Scientist: The starting design is a 69-residue minibinder against the Veg protein from Bacillota.

The target sequence is MEKLKTIATIKRDIEDHVGQKVTLKANGGRKKILVNNGVIESTYPSIFVVRLETDTQRTVTYSYSDVLTKTVQLYFAV

The binder starts as MSKREIFENMAEDFIMAARGKSFKEIRRMYRATKRRFKRLGLEKYLEEFKKLLRGTFGNTPEMEDILND

Modelled complex:
Amino acid sequence: MEKLKTIATIKRDIEDHVGQKVTLKANGGRKKILVNNGVIESTYPSIFVVRLETDTQRTVTYSYSDVLTKTVQLYFAV
Amino acid sequence: MSKREIFENMAEDFIMAARGKSFKEIRRMYRATKRRFKRLGLEKYLEEFKKLLRGTFGNTPEMEDILND
Repeated sequence: MEKLKTIATIKRDIEDHVGQKVTLKANGGRKKILVNNGVIESTYPSIFVVRLETDTQRTVTYSYSDVLTKTVQLYFAV
Repeated sequence: MSKREIFENMAEDFIMAARGKSFKEIRRMYRATKRRFKRLGLEKYLEEFKKLLRGTFGNTPEMEDILND
């Protein structure tokens, strides 16, 4: 993954996928990768909201910085 | 700055500041923020703000109690 990423490009990519499924990968400690599936529900200037498939009554909120630093990694199905 | 932009900034600031805080602290922050909404003429955004908070911190009895205060 050597291409240059910026907050602006990350934000644009996420905005383009509102309403679409996403896989979230986060470091779970002890070299485990925690994988969750959800749908990009909404975006705001600095944060975005994902509705989780495992508990559709819950959402999680991340900043675009969280994606830039790879605190969370997003993978879109298509 | 438009009222929509002021609302978005306030909501984002609230959410980022409230990450990892107890519901007691979130209640205190929400009360203060609701007063600012009223003072700044942002009442029409209050329902959207509540929806954001439910999605961020959970649709739990504690959160509902805070938002109905």

How does it sit on the target?

Colleague: Every structure and binding effect here is inferred by computation, not observed. In the binder's first helix, Glu8 rests on target Pro45, while Glu12 lies across target Pro45, Ser46 and Ile47 and hydrogen-bonds to the backbone and side chain of Ser46. Binder Arg19, in a loop, forms a salt bridge with target Asp66. From the binder's third helix, Glu48 hydrogen-bonds to target Tyr44, and Leu52 leans against that tyrosine.

Scientist: What happens with binder Glu12 to Ser together with Asn59 to Glu?

Colleague: Glu12 covers the target's Pro45 loop, and Asn59, in a binder loop, grazes target Gln57. The modelled interface improves greatly, so this variant becomes the parent sequence, the basis for further mutations. Ser12 keeps the contact with target Pro45 and the bond to the Ser46 backbone, Glu59 brushes target Arg58, and binder Met16 settles onto target Ser46 and Ser63. A smaller residue at 12 may let the helix sit closer, though the two mutations cannot be credited separately.

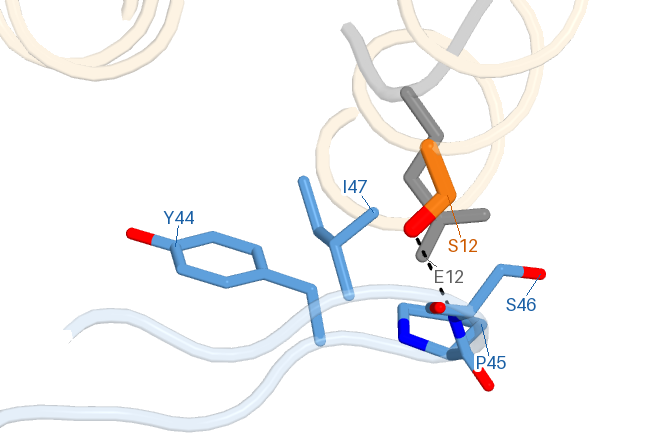
Binder Glu12 to Ser, with the old side chain gray, the new one orange, and target Tyr44, Pro45, Ser46 and Ile47 blue. Throughout, dashed lines are the polar contacts of just the one model drawn; some don't hold up in repeat predictions, and the text doesn't count them.

Scientist: What about Arg4 to Leu, early in the first helix?

Colleague: Arg4 only skims target Tyr44. Predicted binding is weaker with leucine, which finds no stable contact. Binder Phe7 meets Tyr44 and Ser12 adds a hydrogen bond to target Ser46, but binder Glu48 ends up near target Glu41. Repulsion between those acids may contribute.

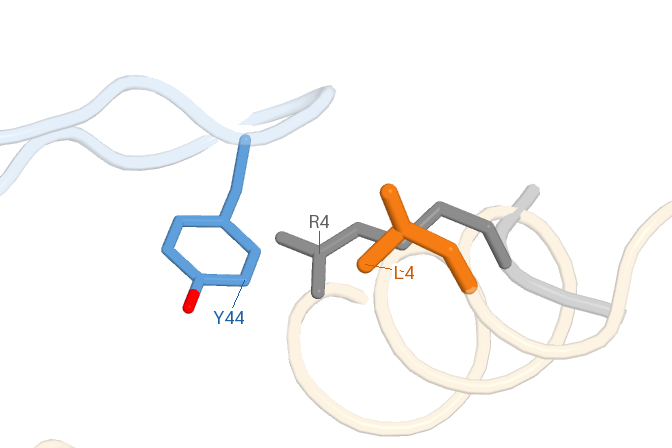
Binder Arg4 to Leu beside target Tyr44.

Scientist: And Met16 to Arg combined with Leu52 to Ile?

Colleague: Met16 lies on target Ser46 and Ser63, and Leu52 on target Tyr44 and Ile47. The pair is predicted to destabilize the complex severely. The binder has no reliable placement, so contacts cannot tell us which mutation is responsible.

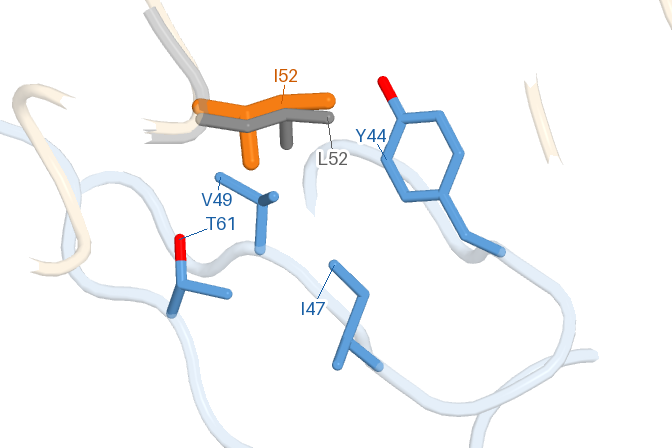
Binder Leu52 to Ile among target Tyr44, Ile47, Val49 and Thr61.

Scientist: How does Arg4 to Ile fare?

Colleague: It replaces the arginine that lightly touches target Tyr44, and comes out far behind in the prediction. Isoleucine makes no lasting contact, although binder Ser12 gains a hydrogen bond to target Ser46. The contacts do not explain so large a drop.

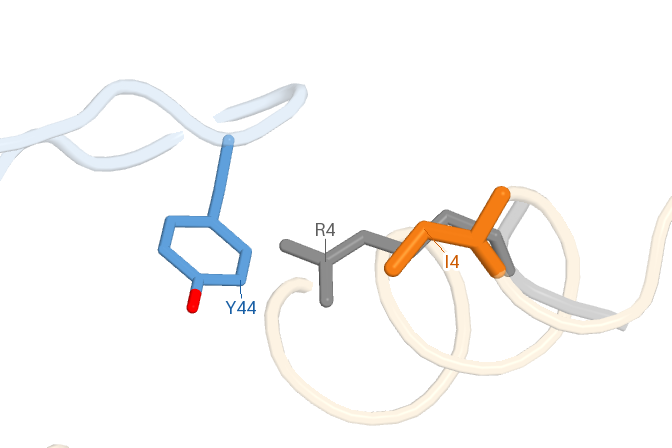
Binder Arg4 to Ile near target Tyr44.

Scientist: What does Asn9 to Arg do in that same helix?

Colleague: Asn9 sits at the fringe of target Pro45. Predicted binding is essentially unchanged, and the parent sequence keeps asparagine. Arginine touches the proline just as faintly, while binder Ser12 adds a bond to target Ser46. Position 9 seems too peripheral for this swap to matter.

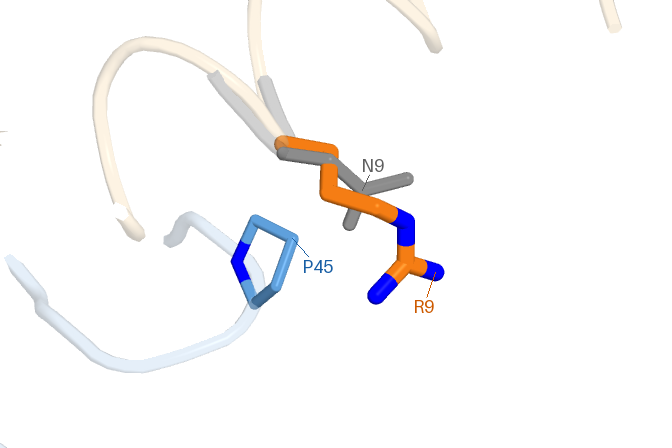
Binder Asn9 to Arg next to target Pro45.

Scientist: Suppose the mutation is Arg4 to Asn?

Colleague: The arginine grazing target Tyr44 gives way to a short, neutral, polar residue. This is computed to be unfavorable, and asparagine holds no contact with the target. Since polar and hydrophobic replacements both lose ground, arginine's charge or length may matter in a way the contacts do not show.

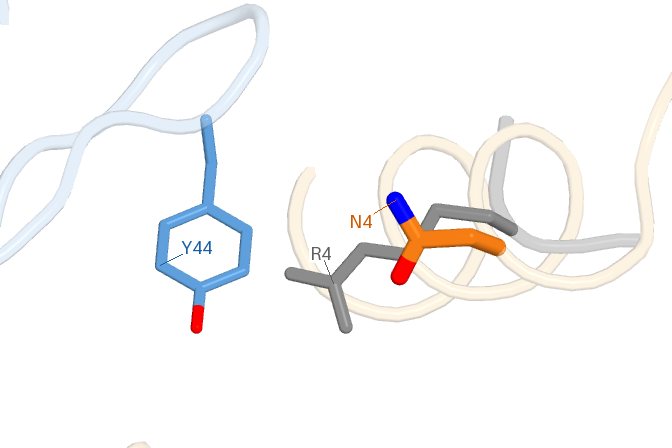
Binder Arg4 to Asn alongside target Tyr44.

Scientist: What about Leu52 to Ile by itself?

Colleague: Leu52 presses from the third helix against target Tyr44 and Ile47. The mutation is predicted to stabilize the complex and joins the parent sequence. Ile52 leaves Ile47 but stays on Tyr44, and its backbone now hydrogen-bonds to target Thr61. Branching nearer the backbone may seat the helix better against that strand. This also suggests that Arg16 is the trouble in the earlier pairing.

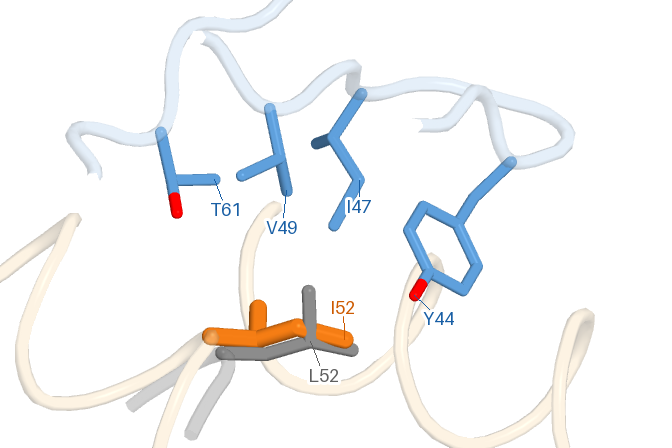
Binder Leu52 to Ile with target Tyr44, Ile47, Val49 and Thr61.

Scientist: Then how do Glu8 to Phe and Ile52 to Pro behave together?

Colleague: Glu8 contacts target Tyr44 and Pro45, and Ile52 has the Tyr44 contact and Thr61 bond. The modelled interface deteriorates. Both new residues keep those contacts, binder Phe7 and Ala11 reach target Tyr44, and binder Lys51 meets target Glu41. However, binder Glu48 loses its hydrogen bond to Tyr44. That loss, or proline's tendency to strain a helix, could outweigh the added packing, but neither mutation is isolated.

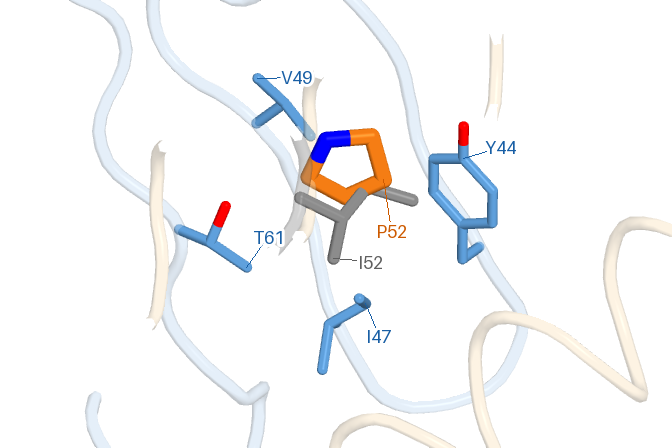
Binder Ile52 to Pro amid target Tyr44, Ile47, Val49 and Thr61.

Scientist: What follows from Met16 to Tyr?

Colleague: Met16 stretches from the first helix over target Ser46 and Ser63. Predicted binding is much weaker, and no dependable arrangement emerges. Flexible, neutral methionine probably fits a space that suits neither a rigid ring nor charged arginine.

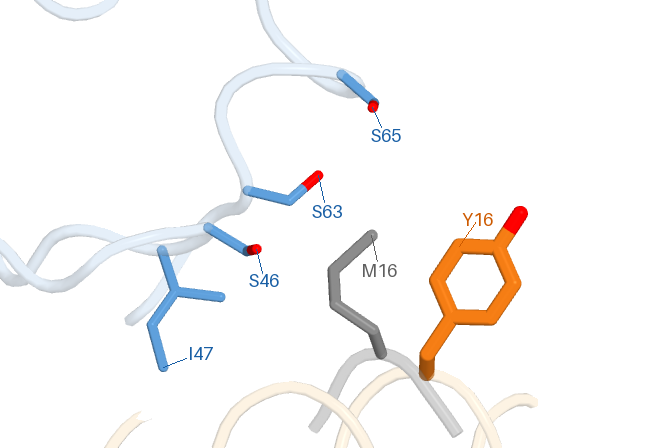
Binder Met16 to Tyr near target Ser46, Ile47, Ser63 and Ser65.

Scientist: And Arg4 to Glu plus Glu59 to Ala?

Colleague: In the current parent sequence, Arg4 brushes target Tyr44, while Glu59 lies against target Arg58 in a salt bridge. The combination is computed to be highly unfavorable. Neither replacement holds a contact, binder Lys51 comes off target Thr59, and binder Ile52 loses its backbone bond to target Thr61. Removing the salt bridge may loosen the third helix, though the charge reversal at position 4 could matter as much.

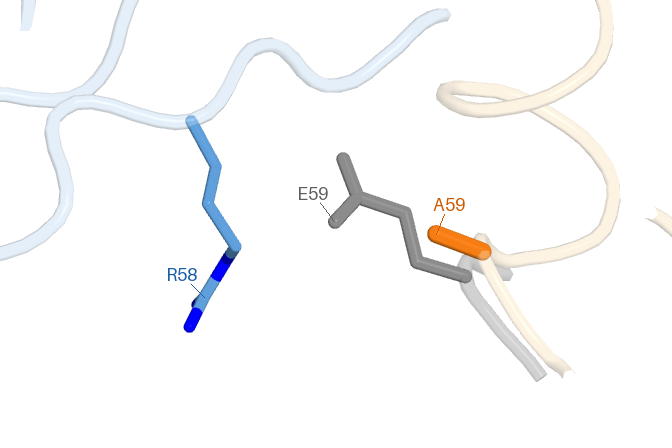
Binder Glu59 to Ala beside target Arg58.

Scientist: Where does Ser12 to Met land?

Colleague: Ser12 nestles against target Pro45 and Ser46, bonding to the latter's backbone. The variant falls far behind in the prediction, with its position on the target uncertain. Methionine lacks the hydroxyl and is likely too long for this close approach.

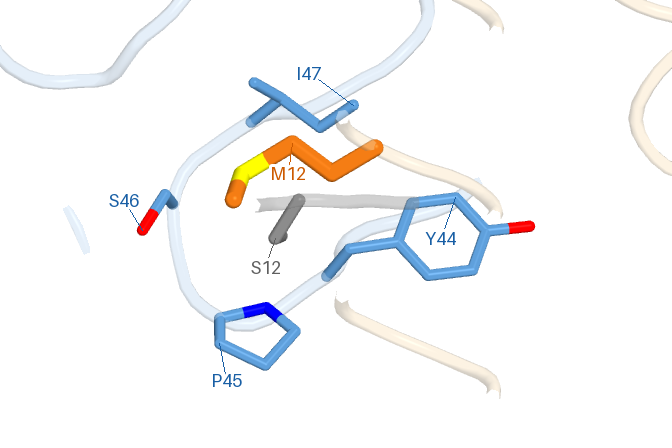
Binder Ser12 to Met by target Tyr44, Pro45, Ser46 and Ile47.

Scientist: How about Ser12 to Asp with Ile52 to Leu?

Colleague: Ser12 holds the target's Pro45 and Ser46, and Ile52 engages its Tyr44 and Thr61. The modelled interface deteriorates sharply. Asp12 keeps serine's contacts and adds hydrogen bonds to target Ser46 and the Ile47 backbone, whereas Leu52 stays on target Tyr44 without the Thr61 bond. Undoing the isoleucine presumably accounts for some of the loss, and burying a charge at 12 may cost more than the extra bonds repay.

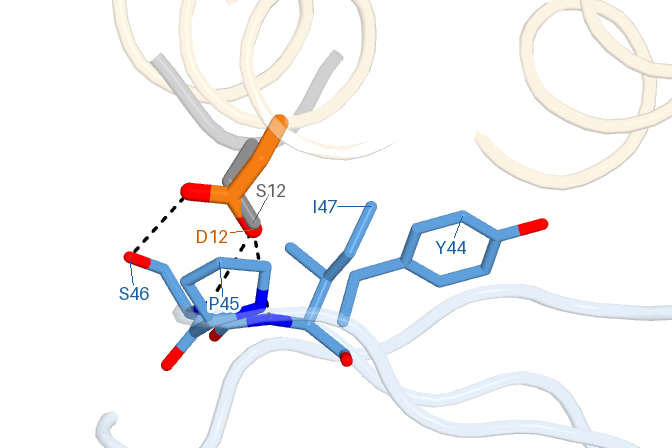
Binder Ser12 to Asp with target Tyr44, Pro45, Ser46 and Ile47.

Scientist: What is the effect of Arg19 to Lys?

Colleague: Arg19 hydrogen-bonds to target Ser63 and Ser65 and pairs with target Asp66. Predicted binding is stronger, so lysine enters the parent sequence. It retains the Ser63 bond and the salt bridge but gives up Ser65. The contacts alone do not explain the gain; perhaps the smaller charged tip fits more easily.

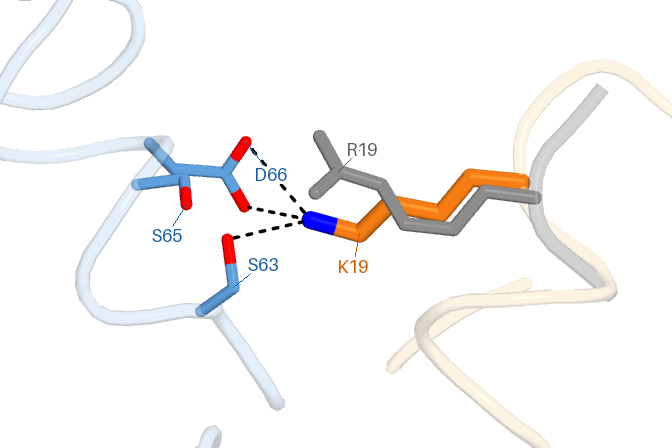
Binder Arg19 to Lys near target Ser63, Ser65 and Asp66.

Scientist: And Glu8 to Leu?

Colleague: Glu8 lies along target Tyr44 and Pro45. Leucine is predicted to destabilize the complex greatly. It contacts target Tyr44, Ile47 and Val49 as the binder shifts, with Ser12 losing its packing on target Pro45 and Ser46, and Met16 leaving target Ser63. Leucine may reach that hydrophobic patch at the expense of the rest of its helix.

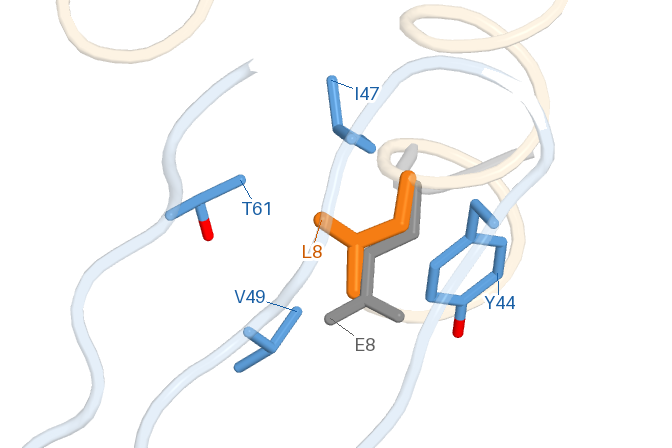
Binder Glu8 to Leu near target Tyr44, Ile47, Val49 and Thr61, with the old binder laid onto the new pose.

Scientist: What does Ser12 to Leu give?

Colleague: The serine still touches target Pro45 and Ser46 and bonds to the Ser46 backbone. Replacing it is computed to be strongly unfavorable, leaving no trustworthy pose. As with methionine, a bulky side chain probably crowds the loop while forfeiting the hydrogen bond.

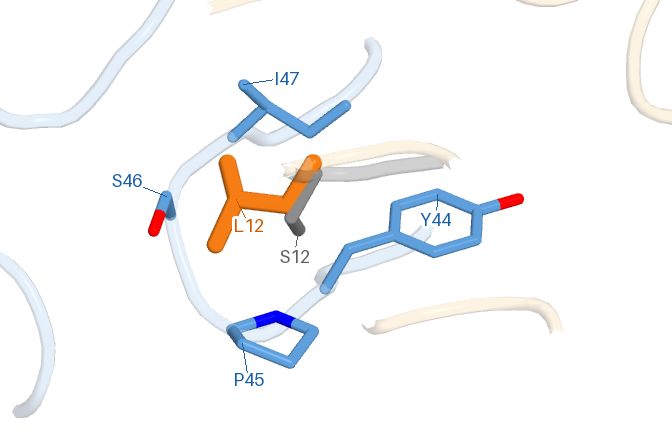
Binder Ser12 to Leu, laid onto the parent's pose, beside target Tyr44, Pro45, Ser46 and Ile47.

Scientist: How does Lys19 to Ser compare?

Colleague: Lys19 bonds to target Ser63 and bridges to target Asp66. Predicted binding is far weaker with serine, which makes no persistent contact. Because arginine and lysine both reach Asp66, this position appears to need length and positive charge.

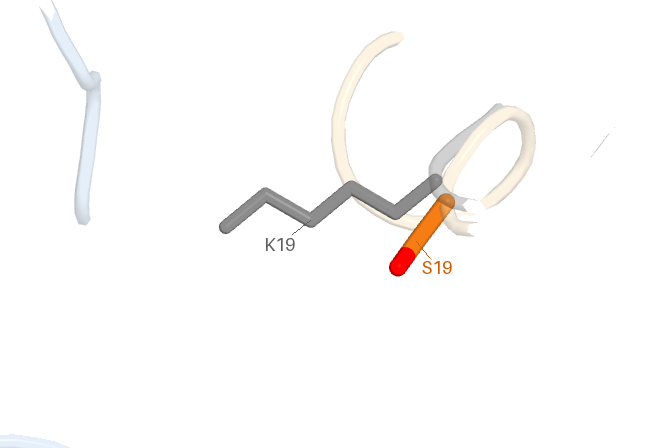
Binder Lys19 to Ser, with the old binder laid onto the new pose and no target residue close enough to draw.

Scientist: What about Arg4 to Ala alongside Phe7 to Met?

Colleague: Both original residues only skim target Tyr44 from the first helix. The modelled interface deteriorates badly, and the binder cannot be placed with confidence. Such faint contacts do not account for this. It fits the other losses of Arg4, but the share due to Met7 is unknown.

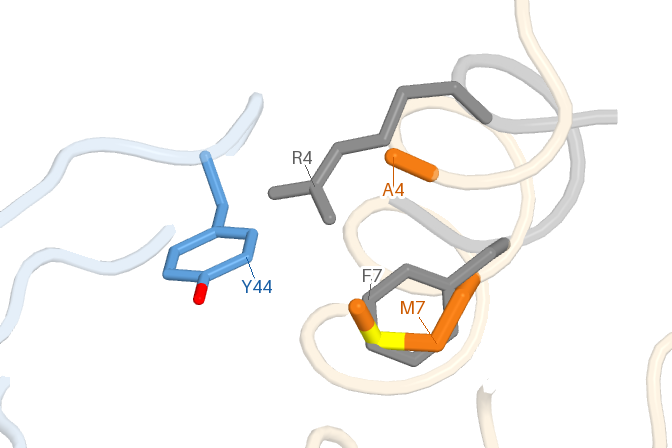
Binder Arg4 to Ala and Phe7 to Met, laid onto the parent's pose, near target Tyr44.

Scientist: And Ile15 to Lys?

Colleague: Ile15, in the first helix, rests against target Ile47. This variant comes out far behind in the prediction and finds no convincing placement. Lysine would likely put a charge into a hydrophobic contact, where shedding its water is costly.

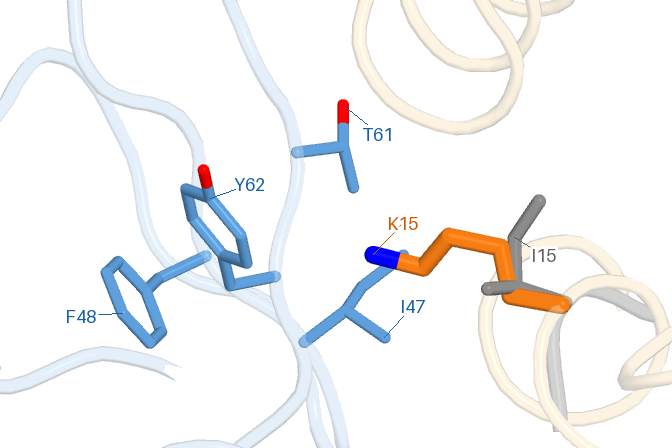
Binder Ile15 to Lys, laid onto the parent's pose, among target Ile47, Phe48, Thr61 and Tyr62.

Scientist: Which design is best overall?

Colleague: The one carrying Glu12 to Ser, Arg19 to Lys, Leu52 to Ile and Asn59 to Glu. Its predicted binding is much stronger than the starting design's, and its interface is modelled with confidence.

Its sequence is MSKREIFENMASDFIMAAKGKSFKEIRRMYRATKRRFKRLGLEKYLEEFKKILRGTFGETPEMEDILND

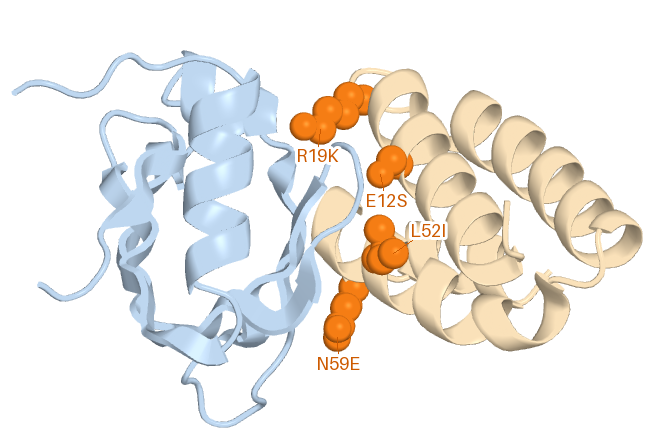
The whole final complex, with the target pale blue, the binder pale orange and the side chains that differ from the start as orange spheres.

Scientist: So what does this target want from a binder?

Colleague: The predictions favor a first helix fitted closely to target Tyr44 through Ile47. On the binder, that means glutamate at 8, a small hydrogen-bonding serine at 12, hydrophobic isoleucine at 15 and flexible methionine at 16. Just beyond, position 19 does best with a long, positive side chain, preferably lysine, for target Ser63 and Asp66.

In the binder's third helix, they favor Ile52 against target Tyr44, with the backbones of Ile52 and Gly55 bonded to target Thr61. Binder Glu48 also bonds to Tyr44, and binder Lys51 pairs with target Glu41 despite lying near target Arg51, though neither binder residue is varied. Binder Glu59 can pair with target Arg58, but that contact is not among the final interface's main ones, and its own contribution is unresolved.

The predictions argue against bulk at binder position 12, a ring or probably a charge at 16, lysine at 15, a short residue at 19, leucine at 8 and possibly proline at 52. They also favor keeping binder Arg4, however little it touches. Extra contacts are a poor guide by themselves when they come at the price of those that seat the two helices.